A minibinder against a Terrabacteria nucleotidyltransferase

An arginine on one of the target's helices is the landmark of this site, a long positive side chain set between small residues and leucines, with aspartates on the neighbouring strand and loops. The target is a nucleotidyltransferase from the Terrabacteria group, and the starting binder was a 74-residue design that met it with two helices. All structures and binding outcomes here were computed, and none was measured.

Target sequence: MEEKQLRQILRALREELNTALGEECVENIILYGSRARGDARDDSDIDVLIVLRNNFKYGAMLKKTSRVVAKLSLENDVVISRAFATRQQYEQSKIPFLMNVRREGIAV

Starting binder: DEELLKKGIDYLEERNDQNISAAEKIFDEIQEKISKTGGEDEEDPTYQLALFMMIILKFFFKKILKAVKKLMKQ

This is the structural model for those sequences.
């Protein structure tokens, strides 16, 4: 996957998530994993952390974003993987997953 | 062609949402625990279970996506 295509997918993801969730809900979208580190293969997943402004129920958020992820994954023949955190969790959590995202992640 | 794409998206979403529903309680418990503790204990069994469930959900999503793509080529 070329960098131009990755940028186009991430832009579409931001736009469709803002539509599905409301711009007041999404604080930021962070690309992480191999595509953020620069060691991705052509078939690597697109890993994103969706940083939410307010508290949320994780299962409900997975369901609310499910169609956007399904559409973009199928249209672009790529696996898009999403995780969620509040702004406070992203900034302050000591969970290794979130510490790694803070270290290697790139704001979309 | 666009109707076929829409049907593929509907199927992928529906099958994946069934898997999400099976894991929903575990993810909600992890989110609550992180909110209370800041996630200081990386060896907490609940945290390890959530990571395992994320891997499983991703595995099933990939399988469903591959199956949908194969069906759409027919």
């Amino acid at each position: 996957m070329e960098e131009k295509q990755l940028r186009q997918i991430l832009r579409a993801l931001r736009e469709e998530l803002n539509t599905a969730l409301g711009e007041e809900c999404v604080e930021n979208i962070i690309l992480y994993g191999s595509r953020a580190r620069g060691d991705a293969r052509d078939d690597s997943d697109i890993d994103v952390l969706i940083v939410l402004r307010n508290n949320f129920k994780y299962g409900a958020m997975l369901k609310k974003t499910s169609r956007v992820v399904a559409k973009l994954s199928l249209e672009n023949d790529v696996v898009i993987s999403r995780a969620f955190a509040t702004r406070q969790q992203y900034e302050q959590s000591k969970i290794p997953f979130l510490m790694n995202v803070r270290r290697e992640g790139i704001a979309v | 062609d666009e109707e076929l794409l829409k049907k593929g998206i509907d199927y992928l979403e529906e099958r994946n949402d069934q898997n999400i529903s099976a894991a929903e309680k575990i993810f909600d418990e992890i989110q609550e625990k992180i909110s209370k503790t800041g996630g200081e204990d990386e060896e907490d069994p609940t945290y390890q279970l959530a990571l395992f469930m994320m891997i499983i959900l991703k595995f099933f999503f990939k399988k469903i996506l591959k199956a949908v793509k194969k069906l759409m080529k027919q």

Step 1. The I20V variant was a weaker predicted binder than the current lead, at this point the starting design. Binder I20, on helix 1, lay against target L62 and K63. Valine still reached both, but nearby the binder's I9 lost its packing on target R67, and E13 its packing on S66. The shorter side chain may have supported this stretch of helix less well, and it was not kept.

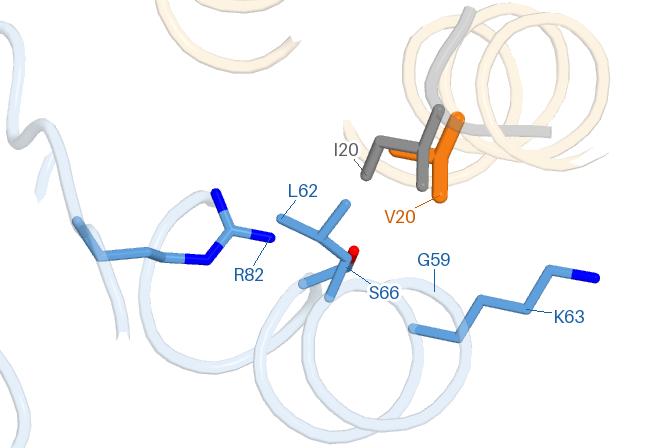
Binder I20V beside target L62, K63 and S66, with the old side chain in gray, the new one in orange and target residues in blue. These views use one predicted model apiece and draw its polar contacts as dashes; the discussion ignores those that don't recur across predictions.

Step 2. The binder bearing G38D, Y47V and F61L was predicted to stick far worse than the current lead. Loop residue G38 had only grazed the target. On helix 2, Y47 had rested on target I95, and F61 on A70, S73 and V79. The variant had no reliable modelled placement. Shrinking two aromatic residues plausibly removed useful packing, though no single mutation could be blamed.

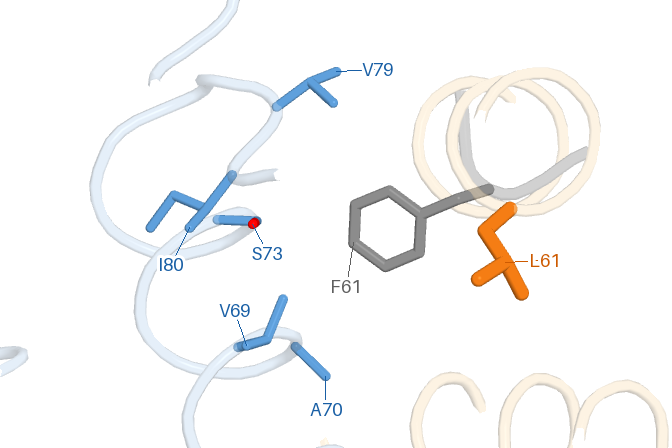
Binder F61L, overlaid on the earlier design's pose, near target A70, S73 and V79.

Step 3. K6R made no real difference to predicted binding. Binder K6, early in helix 1, sat near the like charge of target R67. Arginine kept the positive charge and only brushed R67, so the chemistry changed little. K6 stayed.

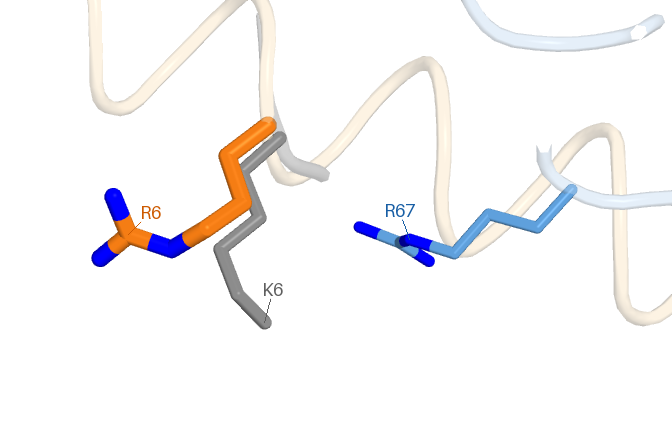
Binder K6R and target R67.

Step 4. With D28N installed, the binder was modelled as about equivalent to the current lead. Binder D28, on helix 1, had hydrogen-bonded to the backbone of target Y58 and G59. Asparagine made no lasting contact, and the salt bridge from binder E24 to target K63 also disappeared. These polar links apparently added little on balance, and the lead was unchanged.

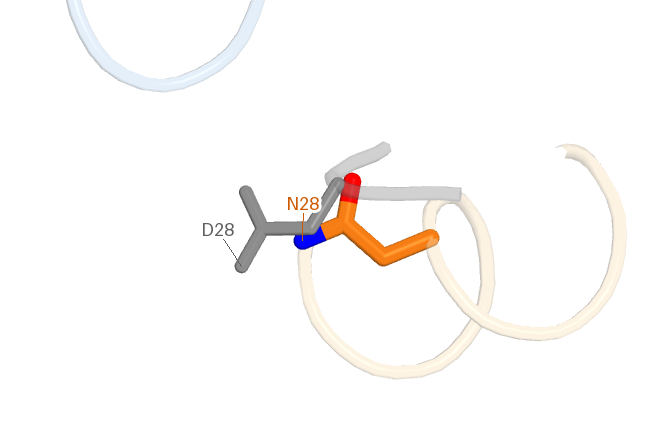
Binder D28N, with the old binder overlaid on the new pose and no target residue near enough to draw.

Step 5. Introduced into the current lead, I20F produced a large loss in predicted binding. Isoleucine had fitted against target L62 and K63, whereas the phenylalanine variant could not be placed with confidence. Together with step 1, this suggested a space that suited a medium aliphatic side chain, with valine too short and a rigid ring too bulky.

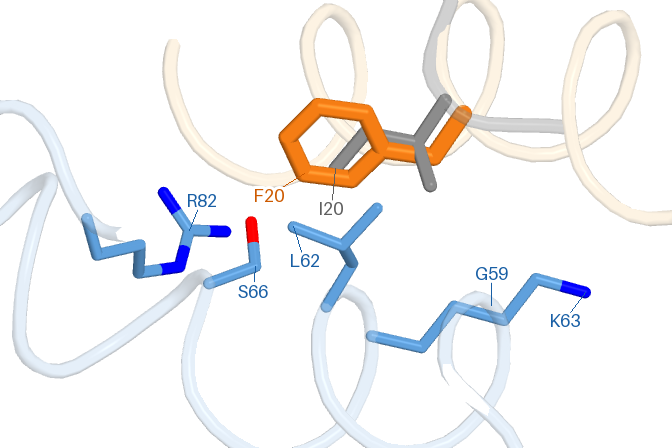
Binder I20F beside target G59, L62, K63 and R82.

Step 6. The variant with I20L, F27I and I34L, all on helix 1, was much like the current lead in predicted binding. Binder L20 only skimmed target L62 and K63, I27 made lighter contact than F27 with Y58 and L62, and L34 lost the packing of I34 on Q89 and I95. Meanwhile binder Y47 gained contact with target Y58 and F84, which may have compensated. The set was not carried forward.

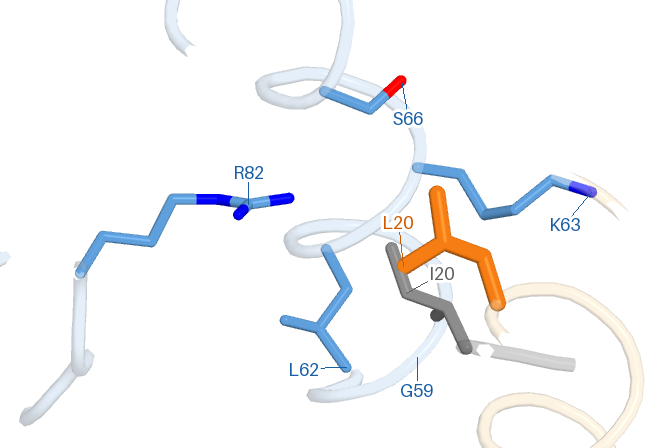
Binder I20L near target L62, K63, S66 and R82.

Step 7. The binder bearing D17N, L65F and K69R was predicted to stick better than the current lead. Binder N17 kept the hydrogen bond to target S66, and R69 kept the salt bridge to D77. On helix 2, L65 had covered target S73 and L74, and phenylalanine extended that cover to D77, V78 and V79. Elsewhere, binder L12 reached target L74 as M72 left it, N16 bonded to S66, and K73 paired with D77. The ring's broader packing was a plausible cause, but it was not tested alone. All three mutations passed into the new lead.

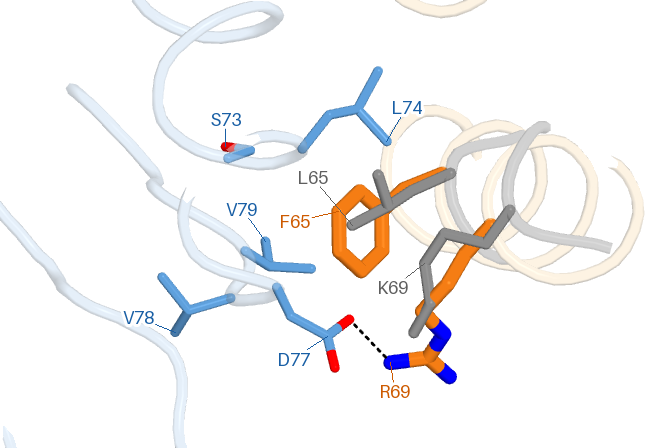
Binder L65F and K69R with target S73, L74, D77, V78 and V79.

Step 8. E24Y left predicted binding about where it was. Binder E24, on helix 1, packed on target G59 and formed a salt bridge with K63. Tyrosine kept the packing and gave up the charge pair, while binder M54 gained contact with target Y58. As in step 4, that salt bridge seemed dispensable. E24 was retained.

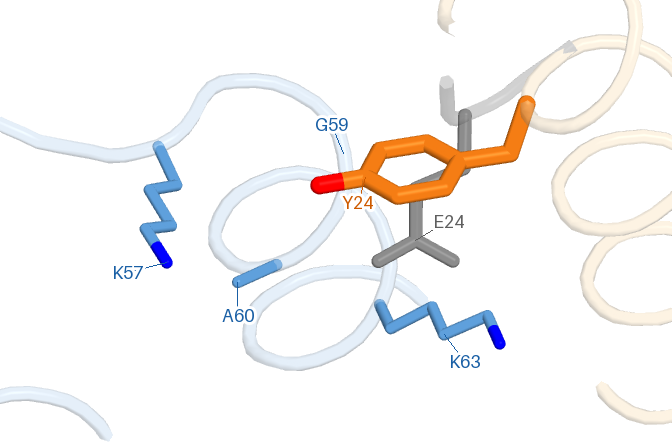
Binder E24Y near target G59 and K63.

Step 9. With D10Y, E13Q and F27Q installed, the binder was modelled as far inferior to the current lead. Binder D10 and E13 had each formed a salt bridge with target R67, and F27 had lain on Y58. No trustworthy pose emerged. Stripping the acidic partners from R67 was a likely cause, although the loss of the F27 ring could also have contributed.

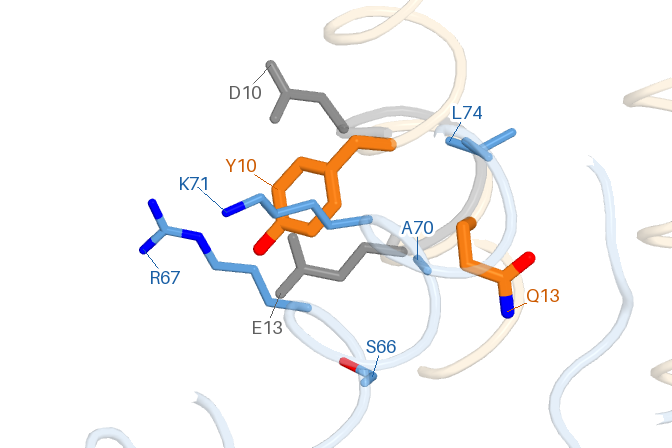
Binder D10Y and E13Q near target S66, R67 and A70.

Step 10. Introduced together, I9T, E13R and F65V produced a large drop in predicted binding. Binder T9 still touched target A70 and K71 but lost the contact I9 had made with R67. R13 replaced a salt bridge to R67 with a like charge. V65 held only S73 and V79, letting go of L74, D77 and V78. Repulsion and thinner packing probably both mattered, but their shares could not be separated.

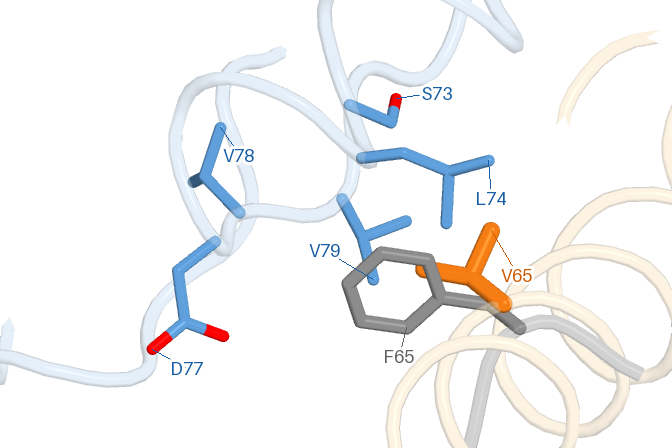
Binder F65V with target S73, L74, D77, V78 and V79.

Step 11. The N17Y variant was essentially no different from the current lead in predicted binding. Binder N17 had hydrogen-bonded to target S66. Tyrosine leaned on K63 instead, and binder N16 also lost its bond to S66. New packing may have offset the lost polar contacts. N17 remained.

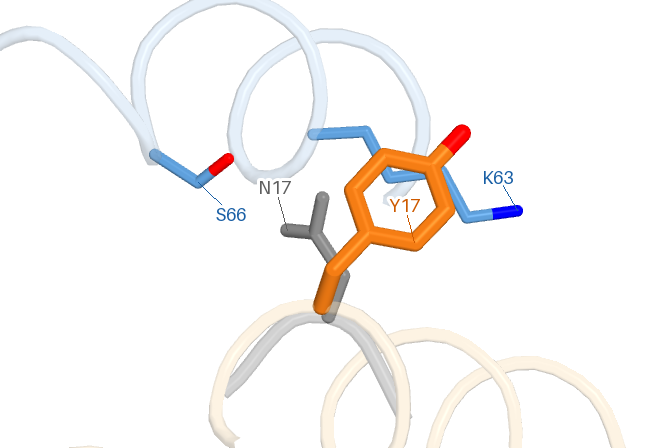
Binder N17Y with target K63 and S66.

Step 12. The binder bearing L12H, I20F and F65Y was predicted to stick far worse than the current lead. Binder L12 had packed on target A70 and L74, I20 on L62 and K63, and F65 across S73, L74 and D77 to V79. The variant had no dependable placement. I20F had been very damaging alone in step 5, so little could be concluded about the more polar residues at 12 and 65.

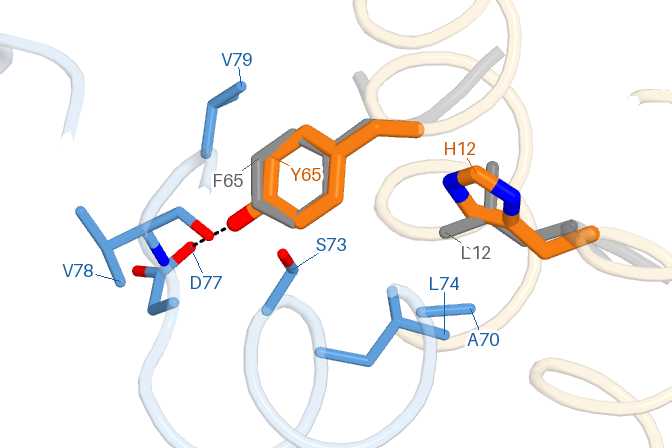
Binder F65Y and L12H near target A70, L74 and V79.

Step 13. D28Y helped predicted binding. Binder D28 had packed on target K57 and hydrogen-bonded to the backbone of Y58 and G59, whereas tyrosine merely grazed K57, so its own contacts did not explain the gain. On helix 2, however, binder Y47 gained packing on target Y58, and M54 on Y58 and L62. The binder may have settled differently, though similar Y58 contacts had appeared in step 11 without benefit. Losing the aspartate was evidently not enough, given D28N. This variant became the current lead.

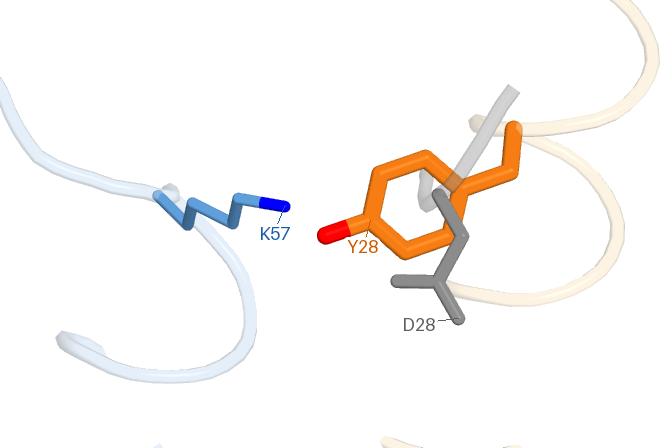
Binder D28Y near target K57, with the old binder overlaid on the new pose.

Step 14. With G8L, N16R and I20W installed on helix 1, the binder was modelled as much inferior to the current lead. Binder G8 had hardly touched target L74, N16 had bonded to S66, and I20 had nestled against G59, L62 and K63. No convincing pose was found. Crowding by tryptophan would agree with the I20F result, but the other mutations also added bulk.

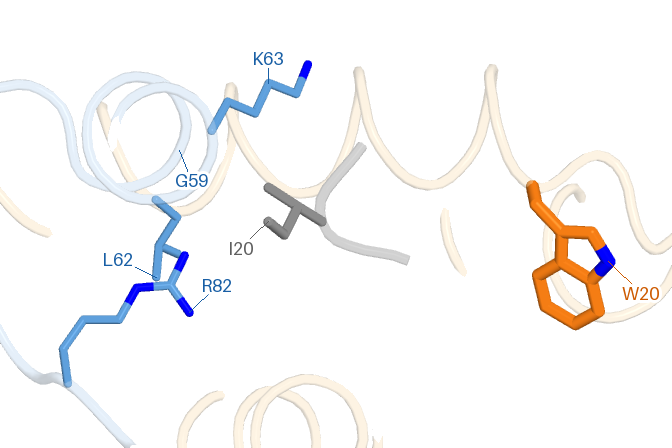
Binder I20W, overlaid on the earlier design's pose, near target G59, L62, K63 and R82.

Step 15. Introduced into the current lead, E13R, D44N and K58M produced a large loss in predicted binding. Binder E13 had paired with target R67, while D44 only brushed I95. K58, on helix 2, had packed on S81 and formed salt bridges with target D45 and D47, which neutral methionine cannot do. The variant could not be placed reliably. Disrupted charge pairing on both helices was the likely reason, with no one mutation isolated.

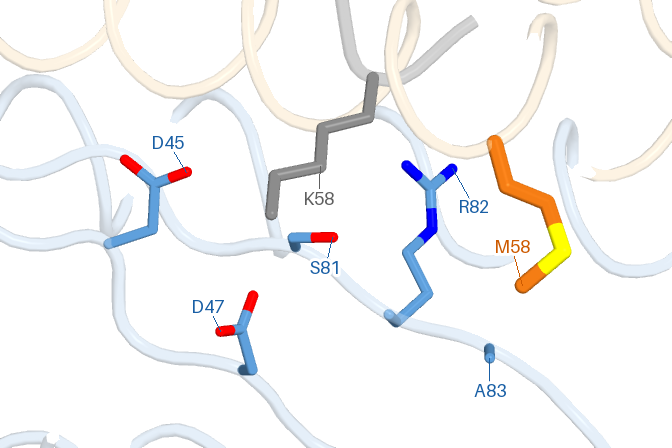
Binder K58M, overlaid on the earlier design's pose, near target D45, D47 and S81.

Step 16. The variant with I9W, Y47M and K58H was a far weaker predicted binder than the current lead. Binder I9 had lain among target R67, A70, K71 and L74. Y47 had packed on Y58, A85, Q89, I95 and L98 and hydrogen-bonded to the F84 backbone, and K58 had paired with D45 and D47. The modelled placement was again uncertain. Tryptophan's bulk, the missing ring and hydroxyl, or histidine's shorter reach and weak charge could each have been responsible.

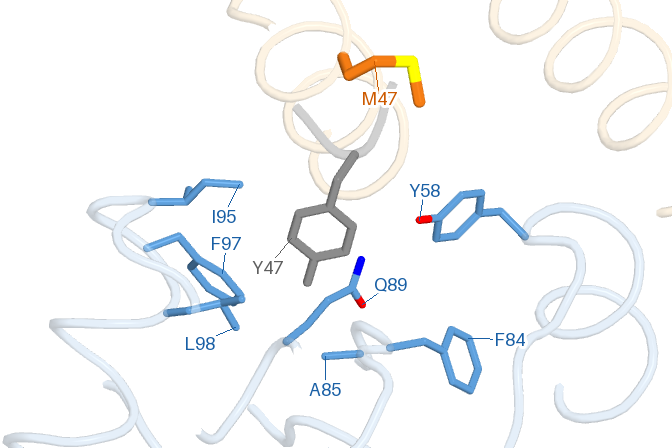
Binder Y47M, overlaid on the earlier design's pose, near target Y58, F84, I95 and L98.

The best design overall came from step 13 and carried D17N, D28Y, L65F and K69R. Its predicted binding was far better than that of the starting design, and its interface was modelled with confidence.

Final binder: DEELLKKGIDYLEERNNQNISAAEKIFYEIQEKISKTGGEDEEDPTYQLALFMMIILKFFFKKIFKAVRKLMKQ

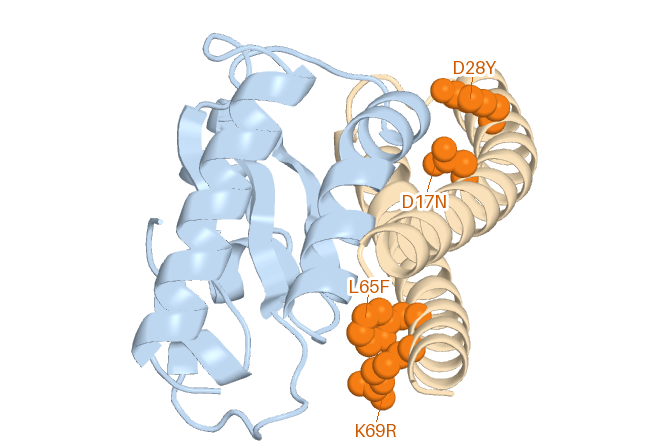
The final complex, with the target in pale blue, the binder in pale orange and side chains that differ from the start as orange spheres.

The predictions favored a binder that combined fitted hydrophobic packing with matched charges. The clearest single-position evidence was for isoleucine at binder 20, against target G59, L62 and K63, and for tyrosine at 28, whose benefit seemed indirect. The other preferences rested on contacts and grouped mutations. Binder I9, L12, F61 and F65 covered the target surface around A70, L74 and V79, while Y47 and M54 packed around Y58. Acidic residues at binder 10 and 13 suited target R67, and basic residues at 58, 62 and 69 suited target D45, D47 and D77. Binder positions 6, 17 and 24 tolerated the substitutions tried. The predictions argued against valine or an aromatic ring at 20 and, less directly, against a positive charge at 13, removing the charge at 58, or shrinking the aromatics at 47, 61 and 65.